# Designing a minibinder for ribosome-binding factor A

The target is bacterial ribosome-binding factor A.

Target sequence: MSQLRIEKVQELMKQEISQIILQELKDPRIGFVTVTKVEMTGDLREAKIFVSIMGKDEALKDTLQGLKSSLGFIRREIGKRIRLRFTPEISFALDDSLAYSSHIQELLIGLNRNDKTEE

Starting binder: DEEEKEEIAFEIRSIFNDLFQHISFRIFYELYDLIEEMVKEELKGMSEEEREKAKREINKAIIKIAKEFQKELYKRFKPIIDEFIKRLEDQ

Predicted structure:
Amino acid sequence: MSQLRIEKVQELMKQEISQIILQELKDPRIGFVTVTKVEMTGDLREAKIFVSIMGKDEALKDTLQGLKSSLGFIRREIGKRIRLRFTPEISFALDDSLAYSSHIQELLIGLNRNDKTEE
Amino acid sequence: DEEEKEEIAFEIRSIFNDLFQHISFRIFYELYDLIEEMVKEELKGMSEEEREKAKREINKAIIKIAKEFQKELYKRFKPIIDEFIKRLEDQ
């Protein structure tokens, strides 16, 4: 029960935070952001939000600053949208797996093409 | 049953949101790299400082368009998914 509940809450958090970032944040420093994962403590009091951010250097820095400035707003919105005993503390972490995934997919396409050729 | 339908609806919504976000990110991540290469050719005659300034402005515009594209896709597809889920829950 506890682990399954945590996983469902993590997924719901991911969905709601994605929508909040997409449609509710007005900070012009925030560029294009994808929420890839939410990891929560077992007591659901802390949440680490993993994000992939489009752009490099200044665009990345600006987006991170805008997201950090928005933590209070995001936490309040989560409290309205998800019924938890208490609203978790939120922090952001970078996840560049989407860029790495593109490279891995190129390798997998090559492996599949070889299989088709030999058949 | 009703519990199974609710679990299926939750999974459909989760899969849609993940796929939608990853596809949107993937499209503009690849477009971003392509445009960066094309811009290198157009900027050859500029100073390094002018080139960097132009790159930042172009990248900012690409990111703005990507946000608008993602927002528009979400706006158009979410009602379709919500209605599909509602029909599953109502049977």

Nothing here is measured: all structures and effects on binding are computed predictions.

## The first helix and the target's strands

Is binding impaired by the binder changes F10->L/Y32->M/N59->D? Prediction: not at all; it's enhanced, and this variant becomes the baseline. On the first helix, F10 rests against target E11, whereas leucine also reaches K8 and L12 and makes a backbone hydrogen bond with Q15. Binder position 32 keeps touching target M54, and position 59, on the second helix, still has no steady partner. A better leucine fit is plausible, but no change is isolated.

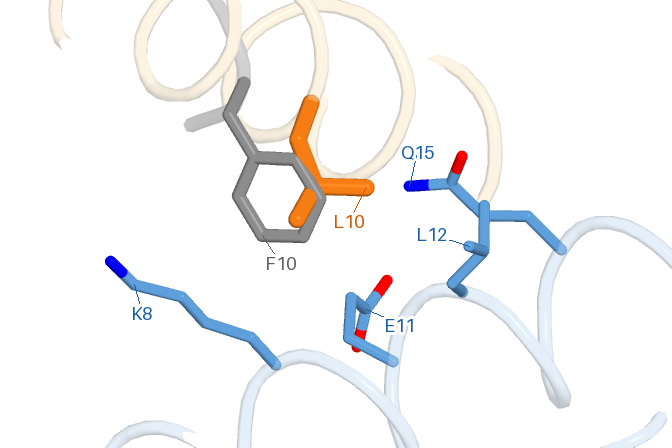
F10->L beside target K8, E11, L12 and Q15, with the old side chain gray, the new one orange and target residues blue. These views use one predicted model apiece and draw its polar contacts as dashes; some don't hold up in repeat predictions, and the text doesn't count them.

Quick sanity check on F25->I: gain, loss, or wash? Prediction: gain, giving a new baseline. The first-helix phenylalanine spreads across target F32, S52, I53, M54 and L98, while isoleucine keeps only M54. The binder shifts, bringing its E7 against target L4 and its L10 against target E7. The smaller side chain may let the whole helix settle better.

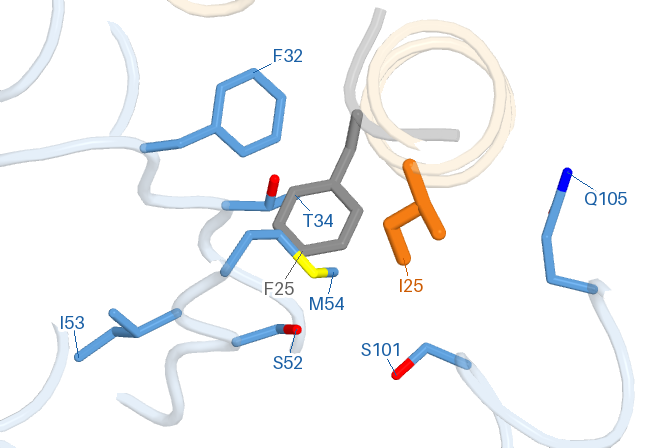
F25->I with target F32, S52, I53 and M54.

Would Y29->N disrupt binding to the target? Prediction: yes, binding weakens, so tyrosine stays. From the first helix, Y29 touches target M54 and Q105, but asparagine finds no steady partner. A short, polar side chain probably cannot cover the greasy methionine.

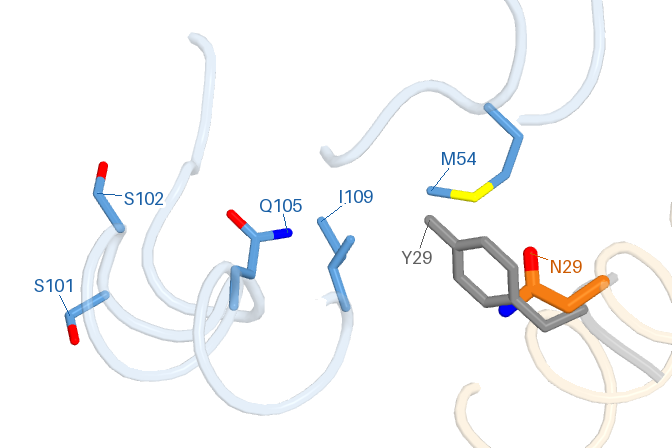
Y29->N near target M54 and Q105.

Up, down, or flat: how does S24->I/F28->M affect binding? Prediction: down, and the baseline holds. On the first helix, S24 only grazes target F32 and T34. Isoleucine presses against F32, while M28 retains target M54 but gives up phenylalanine's contact with F32. The binder shifts, and either added bulk at 24 or the missing ring at 28 could be responsible.

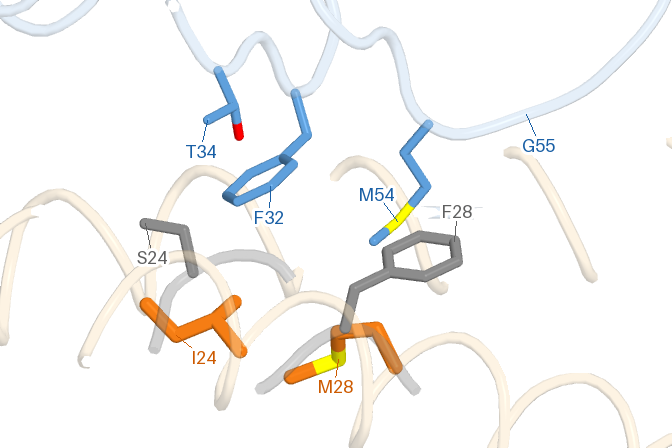
S24->I/F28->M with target F32, T34 and M54.

Would R13->V/K67->R tighten or loosen the grip on the target? Prediction: loosen it, so neither is kept. Binder R13 lies along target E11, L12 and Q15 and hydrogen-bonds to Q15; valine merely touches Q15. On the second helix, arginine trades K67's hydrogen bond to the target's I30 backbone for bonds to the I21 and G31 backbones. Lost reach at 13 is a reasonable suspect, though the trial cannot separate the changes.

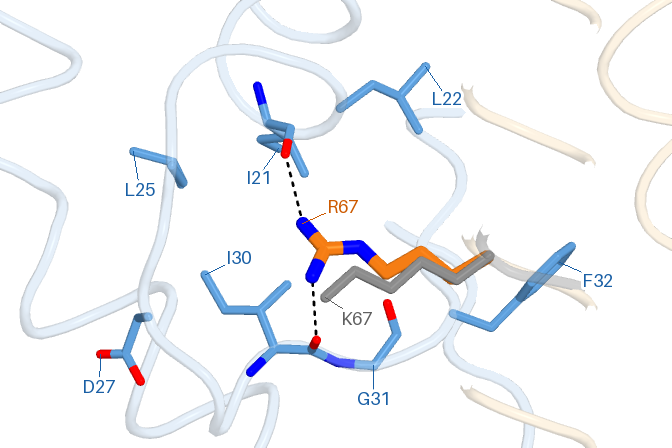
K67->R with target I21, I30 and G31.

What's F28->Y/D59->S likely to do to binding? Prediction: likely diminish it, leaving the baseline in place. Binder F28 sits against target F32 and M54, whereas tyrosine only brushes F32 and G55 in a shifted pose. Binder D59 has by now formed a salt bridge with target K56, which uncharged serine cannot maintain. Both sites lose contact, so the blame is uncertain.

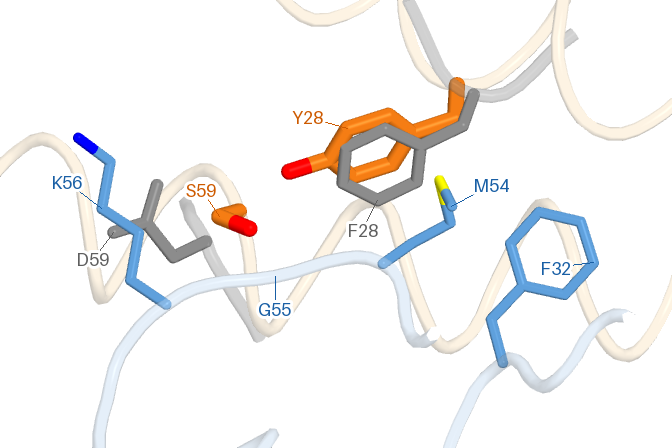
F28->Y/D59->S with target F32, M54, G55 and K56.

## The middle of the interface and the second helix

Is binding impaired by Q21->V? Prediction: no, it's enhanced, and valine joins the baseline. Midway along the first helix, glutamine hydrogen-bonds to target K14 and touches T34 and T36. Valine gives up the bond but keeps both threonines. Their methyl groups may suit a compact, nonpolar neighbor that costs less to bury than an amide.

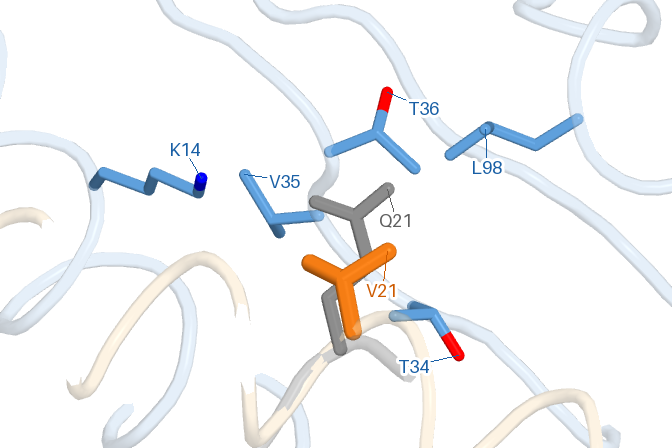
Q21->V with target K14, T34 and T36.

Is Y29->L/Y74->F a gain, a loss, or a wash? Prediction: a gain, and both are carried forward. Binder L29 preserves the contact with target M54. On the second helix, F74 loses tyrosine's hydrogen bond to the target's Q15 backbone but lies against Q15, S18, Q19 and L22. Binder N17 also gains a hydrogen bond to target Q15. Nonpolar surface seems sufficient at both changed sites, although their separate effects are unknown.

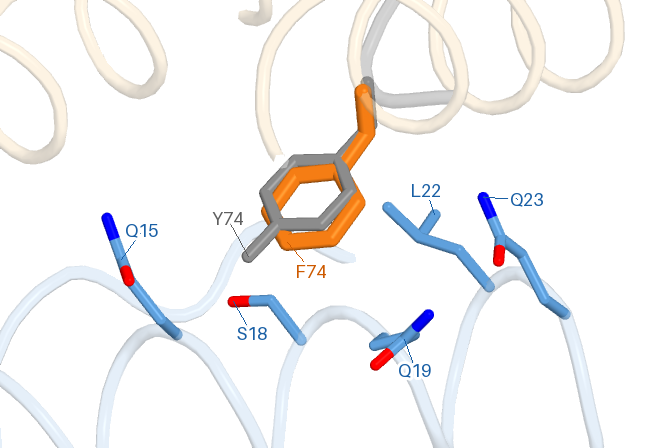
Y74->F with target Q15, S18, Q19 and L22.

Would Q70->Y disrupt binding? Prediction: yes, severely, so glutamine stays. From the second helix, Q70 touches target L22 and F32 while hydrogen-bonding to T34 and the V33 backbone. Tyrosine keeps the nonpolar contacts but loses those bonds, and the binder shifts. The edge of this target strand appears to need an amide's donor and acceptor, which a bulky ring cannot replace.

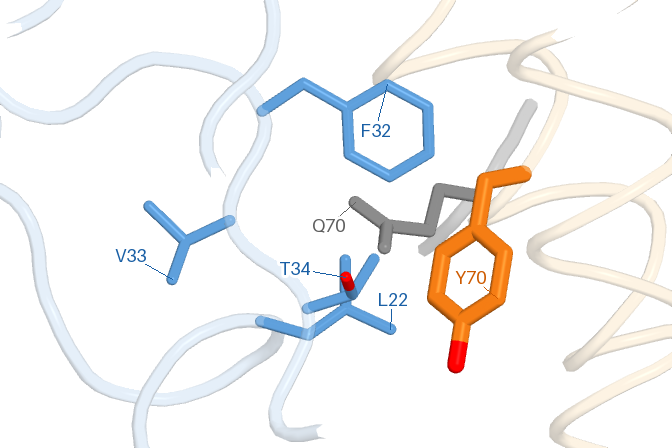
Q70->Y with target L22, F32, V33 and T34.

Up, down, or flat for N17->L/F74->Y? Prediction: sharply down, and the baseline stands. On the first helix, leucine gives up N17's hydrogen bonds to target E11 and Q15, while touching K14, Q15 and S18. Tyrosine at 74 leaves target Q15 and S18 and gains Q23, without recovering its former backbone bond. Either the lost bonds or the displaced ring could matter.

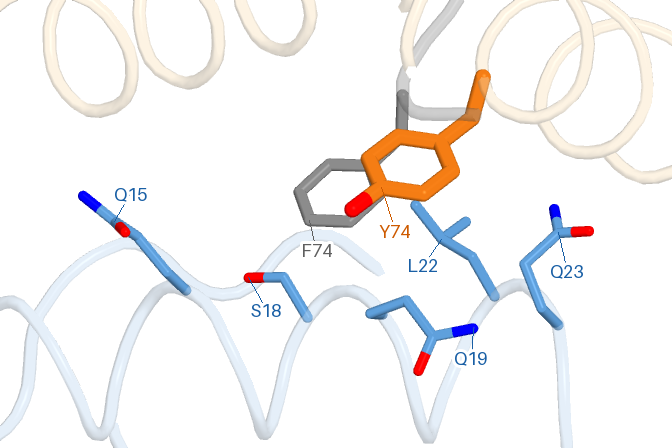
F74->Y with target Q15, S18, Q19, L22 and Q23.

Would K71->P/K78->M tighten or loosen the grip? Prediction: loosen it greatly, so both are dropped. In the baseline, binder K71 touches target Q23, and binder K78 lies against Q19 and forms a salt bridge with E16. The variant cannot be placed reliably on the target, so its contacts are unknown. Proline could distort the second helix, and methionine lacks the charge to pair with E16.

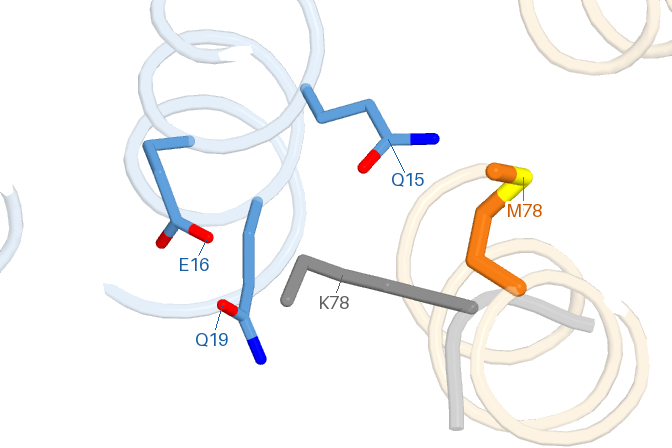
K78->M near target Q15, E16 and Q19, with the variant laid onto the baseline's pose.

## Contacts along the target's helical face and sheet

What's L10->I likely to do to binding? Prediction: likely nothing much, so leucine remains. Binder L10 touches target E7 and E11, while isoleucine touches L4, E7 and K8. The two similarly sized side chains seem to find comparable support along the target's helix.

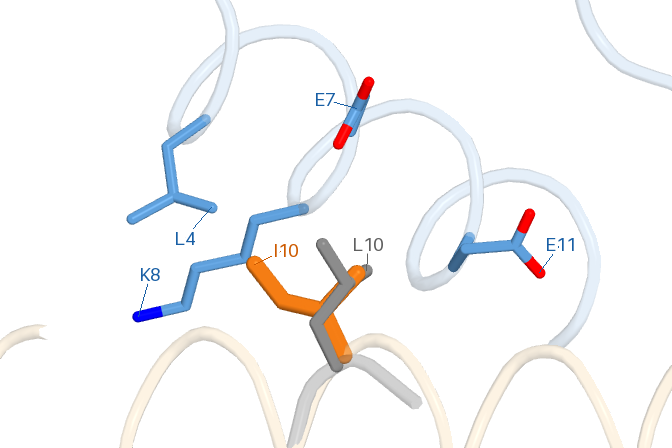
L10->I with target L4, E7, K8 and E11.

Is binding impaired by N17->L/F28->Y? Prediction: no, it's enhanced, and the pair enters the baseline. Binder L17 loses asparagine's hydrogen bonds but stays against target K14 and Q15, and Y28 holds both target F32 and M54. New hydrogen bonds link binder S14, K71 and D82 to target E11, Q23 and Q15, respectively, perhaps compensating.

Each change appeared earlier in a losing pair. That casts suspicion on their former partners, F74->Y and D59->S, although the baseline has also changed since the D59->S trial.

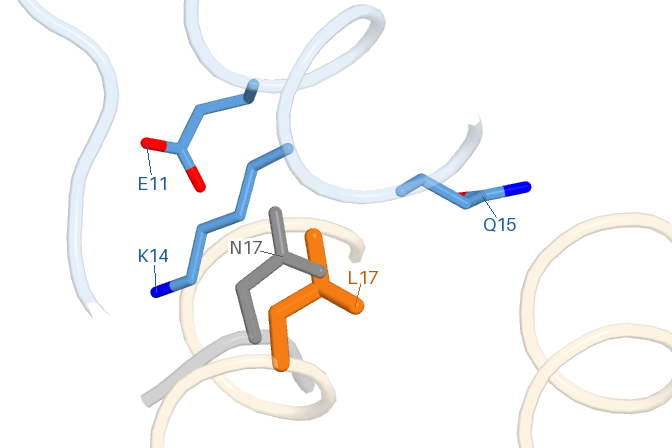
N17->L with target E11, K14 and Q15.

Quick sanity check on V21->N/S24->M: gain, loss, or wash? Prediction: loss, and neither is retained. Binder N21 keeps target T34 and hydrogen-bonds to the V35 backbone, but loses valine's contact with T36. Binder M24 leans on target F32, which serine only skims. A polar group at 21 or crowding at 24 may outweigh the added contacts.

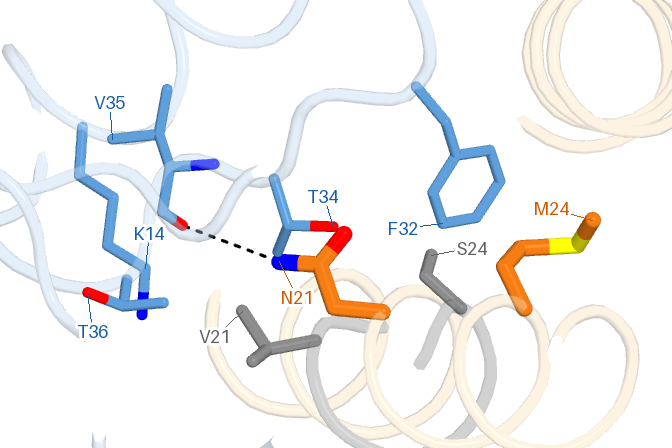
V21->N/S24->M with target F32, T34, V35 and T36.

Would K71->Q disrupt binding to the target? Prediction: no, binding looks essentially undisturbed, and the baseline keeps lysine. Both residues make a backbone hydrogen bond with target Q23. Glutamine swaps lysine's side-on contact with Q23 for one with L22, and also bonds to the L22 backbone. Positive charge therefore seems dispensable at this second-helix position.

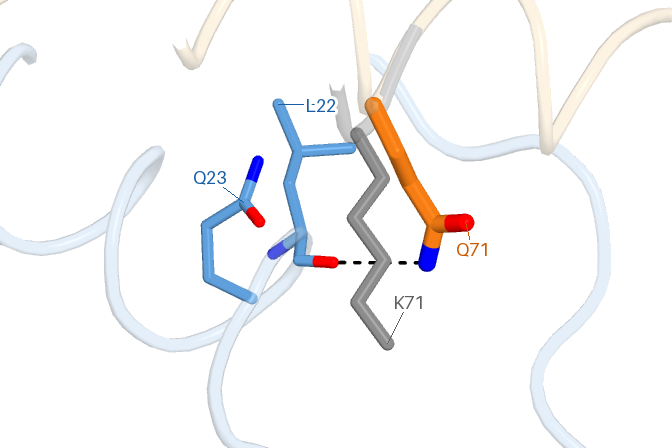
K71->Q with target L22 and Q23.

Up, down, or flat: how does I63->V affect binding? Prediction: far down, so isoleucine stays. On the second helix, I63 rests on target G31, whereas valine only skims G31, F32, M54 and G55. Glycine has no side chain to meet the binder halfway, so losing even one methyl group may leave a gap.

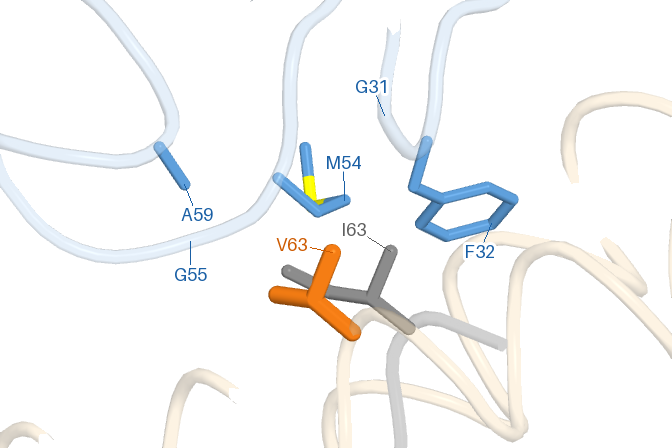
I63->V with target G31, F32, M54 and G55.

Would E7->D tighten or loosen the grip? Prediction: loosen it considerably, and the baseline is unchanged. Near the start of the first helix, glutamate lies against target L4. The shorter aspartate forms a salt bridge with target K8 instead, while binder R13 loses contact with target E11 and L12. Glutamate's extra length may help seat this end, and aspartate is also less favorable in a helix.

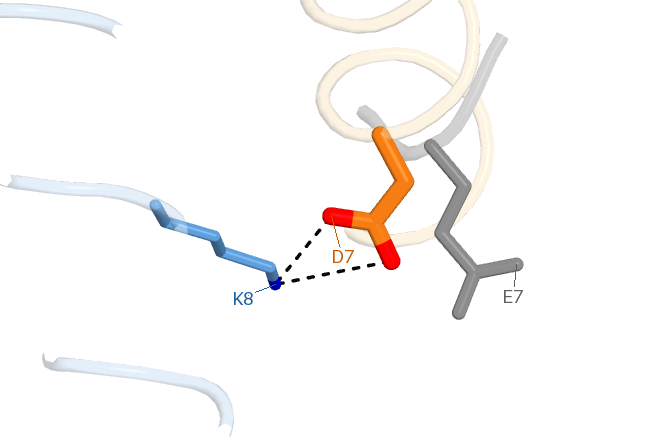
E7->D near target K8, with the old binder laid onto the new pose.

What's S24->M alone likely to do to binding? Prediction: likely diminish it greatly, so serine stays. Methionine again meets target F32, but farther along the helix, binder E7, L10 and R13 lose their respective contacts with target L4, E7 and E11. Bulk at 24 may lever the helix out of position, which would also fit the losses in the pairs containing I24 or M24.

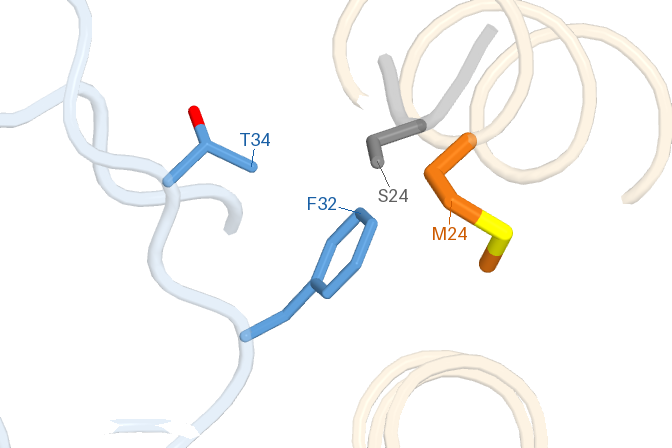
S24->M with target F32 and T34.

## The whole interface

The best design carries F10->L/N17->L/Q21->V/F25->I/F28->Y/Y29->L/Y32->M/N59->D/Y74->F. It is predicted to bind far better than the starting binder, with a confidently modelled interface.

Final binder: DEEEKEEIALEIRSIFLDLFVHISIRIYLELMDLIEEMVKEELKGMSEEEREKAKREIDKAIIKIAKEFQKELFKRFKPIIDEFIKRLEDQ

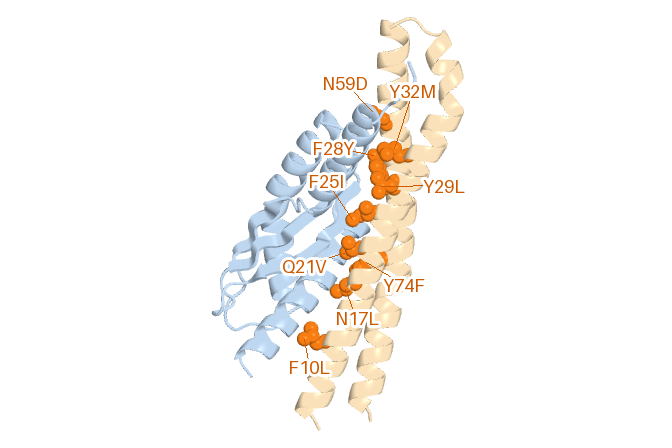
The final complex, with the target pale blue, the binder pale orange and side chains that differ from the start as orange spheres.

Against the target's strands, the predictions favor well-fitted, largely nonpolar binder side chains: V21 on target T34 and T36, an aromatic ring at 28 on F32 and M54, and L29 on M54. Position 25 does better with isoleucine, which ends up beside target L98, than with phenylalanine. Position 63 needs isoleucine's reach to target G31, while position 24 should stay small.

Along the target's helical face, the favored arrangement has binder E7 on target L4, leucine or isoleucine at 10, a long R13 across E11, L12 and Q15, L17 beside K14 and Q15, and F74 against S18, Q19 and L22.

The clearest polar requirement is binder Q70, bonding to target V33 and T34. Binder K67 by the target's I30 backbone, D59 by K56 and K78 by E16 also look worth keeping, though they were changed only in combinations. Position 71 accepts lysine or glutamine.

The predictions argue against bulk at 24, a ring at 70, a short polar residue at 29, shortening 7 or 63, and probably proline in the second helix. A new hydrogen bond or salt bridge is no guarantee of improvement, especially when it comes with the first helix slipping from its contacts with target L4, E7 and E11.